The starting design was a 115-residue nanobody (VHH) modelled against a superoxide dismutase. Residues are numbered sequentially along each chain, not by an antibody scheme.

Target: MEAWPANIEGVNMAYTAKDFLHLLGKLKGISDKQLEAHFGLYKGYVNKMNEIAEKLAKQDKAAANYSFGEFSELKRREAVAFNGTFLHELYFENLQAKGSPSPKLKKAAEEAFGSWETFVQDMKSSASSTPGWVVATYNKITKKLHTYILFEHHIGLPIGQEIILALDCWEHAFMIDYGTNKGEYLKAFFENINWDVANKRFEKC

Starting design: QVQLVESGGGLVQAGGSLRLSCAASGFTVKYGNMYWYRQAPGKEREWVAAILKGGGRIEYADSVKGRFTISRDNAKNTVYLQMNSLKPEDTAVYYCYVEFEGPYWGQGTQVTVSA

Modelled complex:
Amino acid sequence: MEAWPANIEGVNMAYTAKDFLHLLGKLKGISDKQLEAHFGLYKGYVNKMNEIAEKLAKQDKAAANYSFGEFSELKRREAVAFNGTFLHELYFENLQAKGSPSPKLKKAAEEAFGSWETFVQDMKSSASSTPGWVVATYNKITKKLHTYILFEHHIGLPIGQEIILALDCWEHAFMIDYGTNKGEYLKAFFENINWDVANKRFEKC
Amino acid sequence: QVQLVESGGGLVQAGGSLRLSCAASGFTVKYGNMYWYRQAPGKEREWVAAILKGGGRIEYADSVKGRFTISRDNAKNTVYLQMNSLKPEDTAVYYCYVEFEGPYWGQGTQVTVSA
């Protein structure tokens, strides 16, 4: 809705954080306390993304220097803040249990992984292999579903991916509820997936 | 390069106090989510406390609430864990951990609480 306010005079393109308060009281095994802490971190990424964009607009680009320039550092951090913002939006959007995997999505998972169950296990095993993100994607180049792990927010995603599910495996996603028990968090995540969202994302592929 | 170096561990009698320090380099601590974890011999590593970036929201594991205090000194780029009313079950290696663009662990500091 208010994702990218436009101004024809070439002024201020600040992004406004989305409101996910509808999730409070609605998840099983993911507490409101955990969600509220996580919303605060998400808003931090939105603020950092806007700050970086604003600072880049003011940079003397002729003074760029790989080792010592503010412009160069801002460019290196730009993707971190951007993906930190939008991966969290994708994650919150695919929460609040609803629907079931569509026949089309199930068939795609069977074609790519051999069975739906193997696809789910691949995601869980991938989650054990990263302290960052697991994404299930449709790869527009291979024409298949894939899973990928991301380190940080911006490392590990191949080109040509459409994200179907985002699973936050950072400690901030679960440590209040589960401490180090990522396995119990993963059970809760899968019980709370909004499949209507995942199905709609896949339909656009 | 992000590095975390813990210090302040040692041997203390039950009921005593210790303050652990986590000196950070390669980033500014207020921009990271900073945590303490601990691991007793033969047990899984468990979360103890967190101080989150920005406004500094603080959370504790139930087992230490009211006895331990996490804090951050931005001028020294250091996170602390003040441990009061120590019990033998607090005996563990204590690890500092940060989420800052990536995950980073310290090497740990031993805390031993004698009866």

All structures were computed, and every verdict on binding is a prediction drawn from a modelled interface, not a measurement.

The nanobody lay across a largely helical surface. Its CDR1 and CDR2 met the target's K33, A37 and L41, with binder Y35 resting on target M175. Framework residues Y37, R45 and W47 covered the target's M175, I176, G179 and T180, while CDR3 reached target R77, P131, E152 and W170 to H172.

## Trial 1: Y97K/E99I

Both changes fell in CDR3. Y97 had rested on target E171, while E99 had lain against target W170 and H172, hydrogen bonding to the backbone of E171 and H172 and to the H172 side chain. The predicted outcome for engagement of the target was a loss, and the starting design remained the working design. The variant could not be placed reliably. Isoleucine cannot make the side-chain hydrogen bonds of glutamate, which may have mattered, but the two changes could not be separated here.

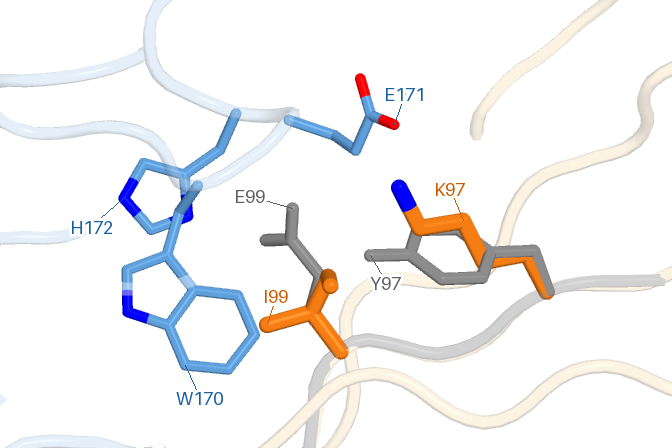
Y97K/E99I overlaid on the earlier pose near target W170, E171 and H172, with old side chains in gray, new ones in orange and target residues in blue. Here and below, any dashes link polar atoms that lie close in one sampled model; the discussion ignores those that don't recur across predictions.

## Trial 2: K53F

K53, in CDR2, had leaned on target L41. The K53F variant was predicted to bind the target better, and it became the working design. F53 kept L41 and extended to target G44, Y45 and K48, while binder Y31 also came to rest on K48. A glycine leaves a shallow hollow on a helix, and a flat, nonpolar ring probably covered this one better than a flexible, charged lysine.

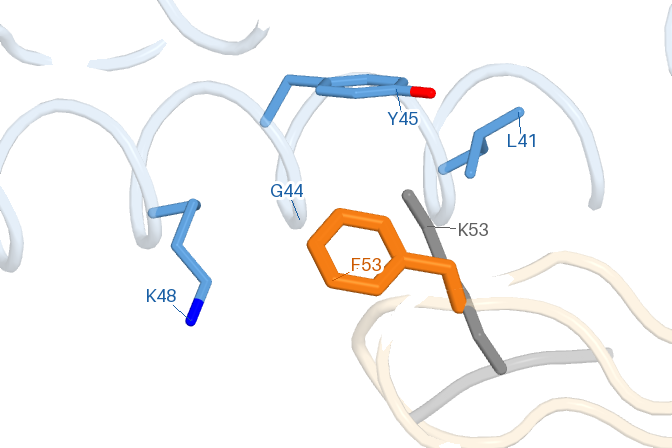
K53F with target L41, G44, Y45 and K48.

## Trial 3: L52G

The neighboring CDR2 residue, L52, had sat against target A37 and M175. With glycine there, the nanobody was likely a far poorer binder than the working design, and the change was dropped. No dependable binding pose emerged. Removing the side chain presumably left a gap between two nonpolar target residues and may also have made the loop more flexible.

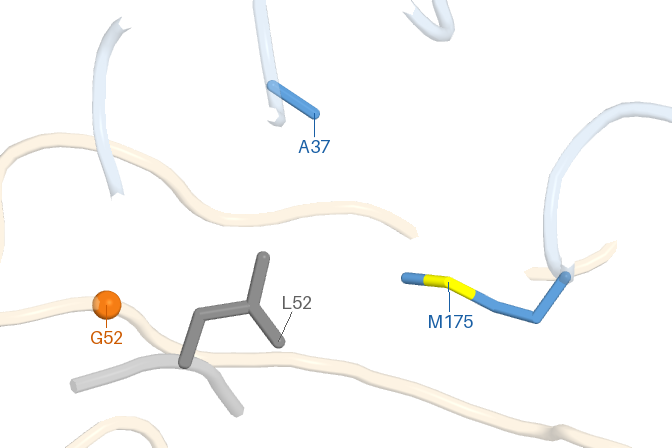
L52G with target A37 and M175.

## Trial 4: R57W/E99Y

R57, in CDR2, had touched target A37, and E99 had held its hydrogen bonds to target E171 and H172, alongside W170. The modelled grip of the R57W/E99Y variant loosened sharply, and neither change was kept. Its position on the target was uncertain. A tyrosine may have been too bulky for the polar site that E99 occupied, although the tryptophan could also have been responsible.

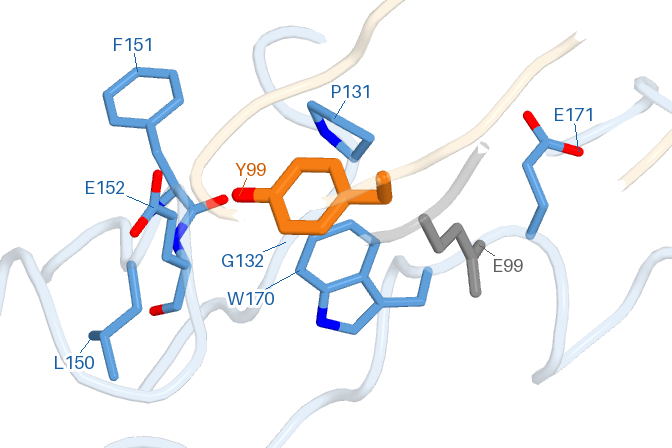
E99Y overlaid on the earlier pose, with target P131, G132, L150, F151, E152, W170 and E171.

## Trial 5: Y97W

This trial enlarged the CDR3 aromatic residue that had rested on target E171. Y97W left the nanobody a much weaker binder in the prediction, so tyrosine stayed. Again no pose could be trusted. Aromatic character alone was evidently insufficient, and the site may have needed the narrower ring or the hydroxyl of tyrosine.

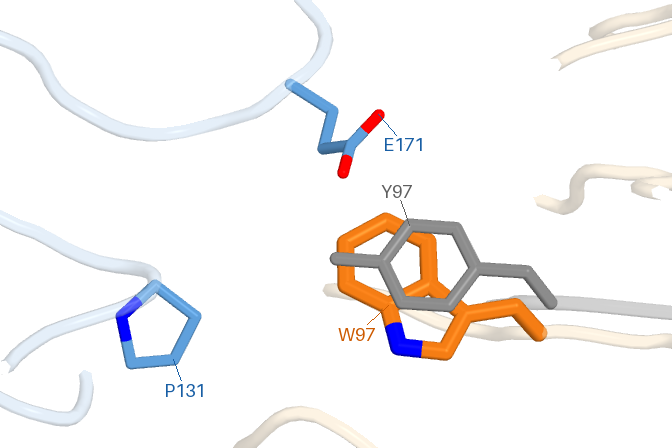
Y97W with target P131 and E171.

## Trial 6: Y31D/L52F

Y31, in CDR1, had lain on target K48, and L52 on target A37 and M175. With Y31D/L52F introduced, predicted affinity rose, and both changes were carried forward. F52 retained the leucine's partners and added target H172, whereas D31 only grazed target K48 and R77. Binder F53 lost its contact with K48, and E99 no longer packed on E171, though it kept its hydrogen bonds. Fuller filling of the space beside M175 would be consistent with the glycine result at position 52, but neither change was tested alone.

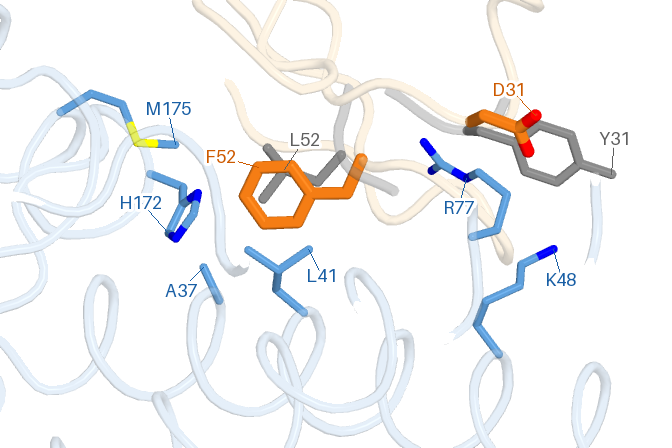
Y31D/L52F with target A37, L41, K48, R77, H172 and M175.

## Trial 7: P103S

P103, late in CDR3, had contacted target P131 and W170. The computed outcome of P103S for target engagement was an improvement, and serine entered the working design. S103 touched only P131, so the contacts did not account for the gain. Release from proline's backbone constraint may have let CDR3 settle more favorably.

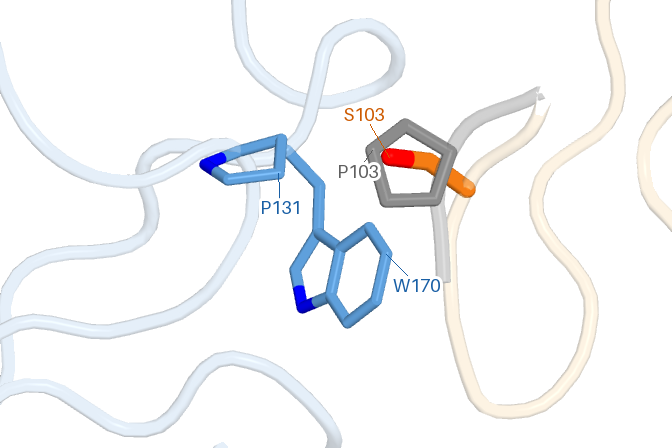
P103S with target P131 and W170.

## Trial 8: F52L/E99D

This trial restored leucine at position 52, where phenylalanine had met target A37, H172 and M175, and shortened E99, the hydrogen-bonding partner of target E171 and H172. The variant was predicted to bind far worse and was discarded. L52 reached only A37. D99 still bonded to H172 but lost the backbone hydrogen bonds and the contact with W170. The framework contacts shifted too, with binder Y37 and R45 leaving target T180. Aspartate was probably too short to reach the backbone, though the smaller residue at 52 may have shared the cost.

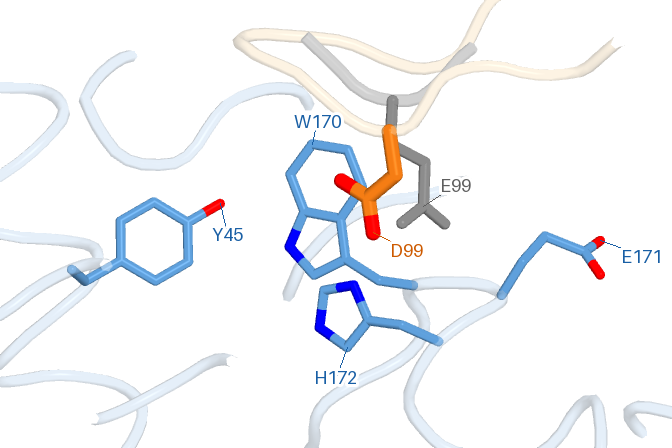
E99D with target Y45, W170, E171 and H172.

## Trial 9: R57Q

R57 had packed against target A37 without forming a salt bridge. The R57Q variant was likely a better binder than the working design and replaced it. Q57 hydrogen bonded to the backbone of target A37 and L41 and lay over G40, and the backbone of binder Y60 gained a hydrogen bond to target K33. Some contacts lapsed: binder D31 with target K48, F52 with A37, and E59 with I176. The small side chains on this stretch of helix leave its backbone accessible, which plausibly suited a compact, neutral amide.

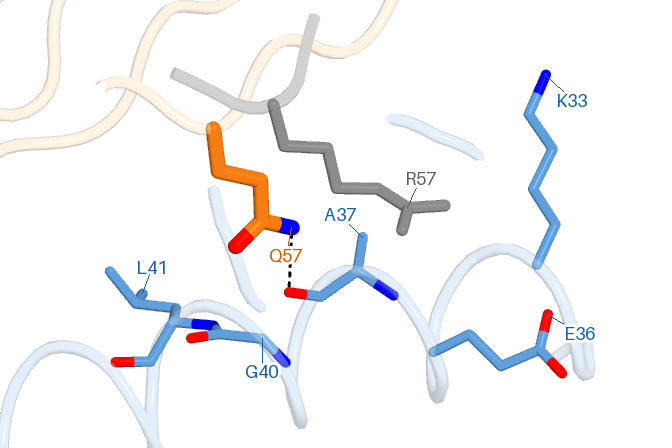
R57Q with target K33, E36, A37, G40 and L41.

## Trial 10: E99Q

E99Q kept the length but removed the charge of the residue that had bonded to target E171 and H172. The predicted grip on the target loosened greatly, and glutamate was retained. Q99 still touched W170 and bonded to the H172 side chain, but its backbone hydrogen bonds were gone, as was one from binder Y35 to the H172 backbone. A carboxylate accepts hydrogen bonds through both oxygens, whereas an amide replaces one with a donor. Length alone therefore seemed insufficient here.

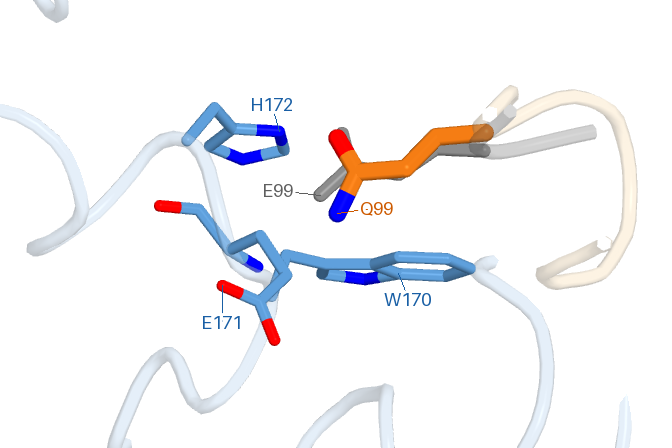
E99Q with target W170, E171 and H172.

## Trial 11: F100Y

F100, in CDR3, had only brushed target R77 and E152. F100Y left the nanobody about as good a binder in the model and was not adopted. Y100 remained just as peripheral, although binder E101 gained contact with E152. The added hydroxyl apparently found no useful partner.

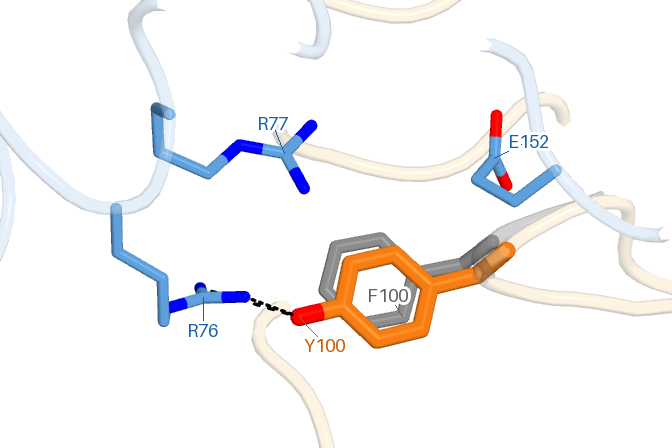
F100Y with target R76, R77 and E152.

## Trial 12: S103A

S103 had rested on target P131. With S103A introduced, predicted affinity held roughly steady, and serine was left in place. A103 made the same contact. The hydroxyl thus seemed dispensable, supporting the idea that the earlier gain came from removing proline.

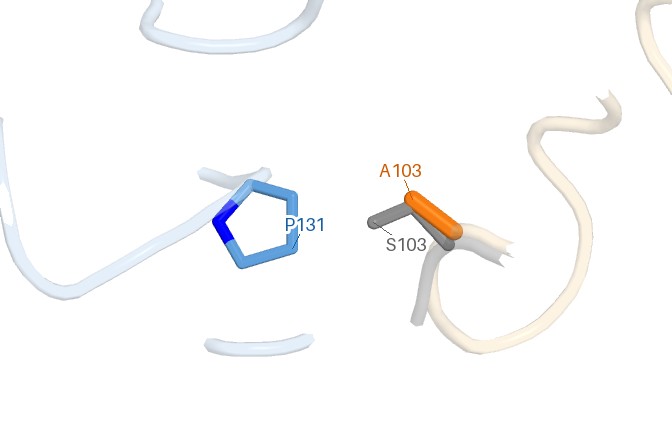
S103A with target P131.

## Trial 13: D31S

In the working design, D31 had formed a salt bridge with target R77 while sitting near the like-charged E73. The predicted outcome of D31S was essentially no change, so aspartate stayed. S31 made no consistent contact with the target. Losing an attraction and a repulsion together may have balanced out, or both may have been weak at this edge of the interface.

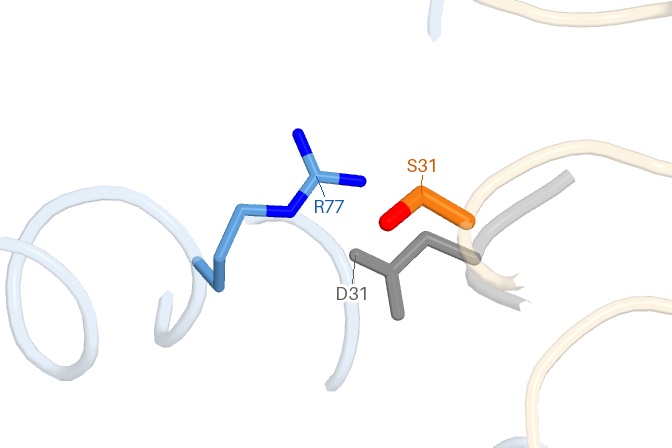
D31S with target R77.

## Trial 14: D31E

D31E lengthened the same acidic side chain, which had lain near target R77 and E73. The variant was expected to bind about equally well, and the working design was unchanged. E31 formed a salt bridge with target K48 instead. Since serine had done as well with no bridge, these ion pairs probably added little overall.

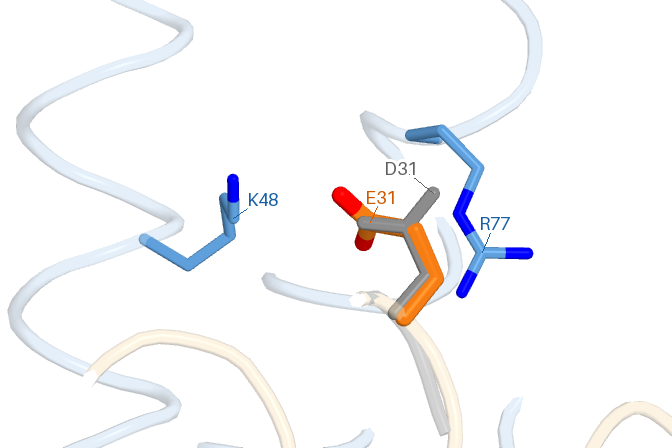
D31E with target K48 and R77.

## Trial 15: E99I

Isoleucine was tried alone in place of E99, which had packed on target W170 and H172 and bonded to E171 and H172. The variant was likely a far poorer binder than the working design and was rejected. It yielded no credible pose. As with the other replacements here, the probable cause was loss of a carboxylate able to reach the target backbone.

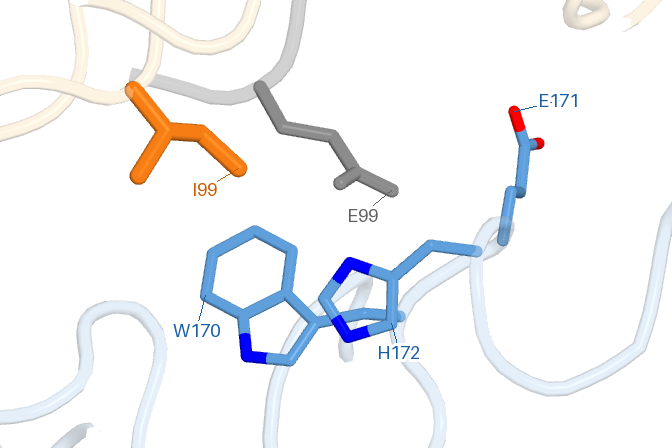
E99I with target W170, E171 and H172.

## The resulting design

The best design was that of trial 9, carrying Y31D/L52F/K53F/R57Q/P103S. It was predicted to bind far better than the starting design, with a confidently modelled interface.

Best design: QVQLVESGGGLVQAGGSLRLSCAASGFTVKDGNMYWYRQAPGKEREWVAAIFFGGGQIEYADSVKGRFTISRDNAKNTVYLQMNSLKPEDTAVYYCYVEFEGSYWGQGTQVTVSA

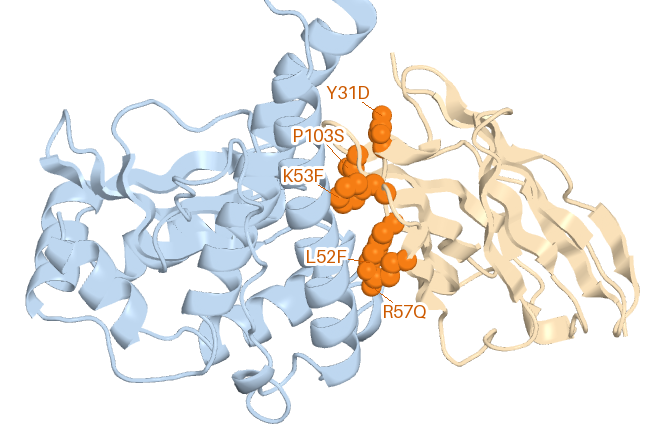
The whole complex, with the target in pale blue, the binder in pale orange and side chains that differ from the start as orange spheres.

## What the target wants from a binder

The predictions favored glutamate at binder position 99, anchored to the backbone of target E171 and H172, with tyrosine at 97 beside it. In CDR2 they favored phenylalanine at 53 over target L41, G44, Y45 and K48, and glutamine at 57 against the backbone of A37 and L41. Position 52 appeared to need a sizeable hydrophobic side chain near target H172 and M175, although phenylalanine was only introduced together with another change. Binder Y35, Y37 and W47 supported the interface around target M175, I176 and T180 but were never varied.

Position 103 did equally well with serine or alanine, position 31 with aspartate, glutamate or serine, and position 100 with phenylalanine or tyrosine. The predictions argued against proline at 103 and, most strongly, against glycine at 52, tryptophan at 97 and every tested replacement of E99.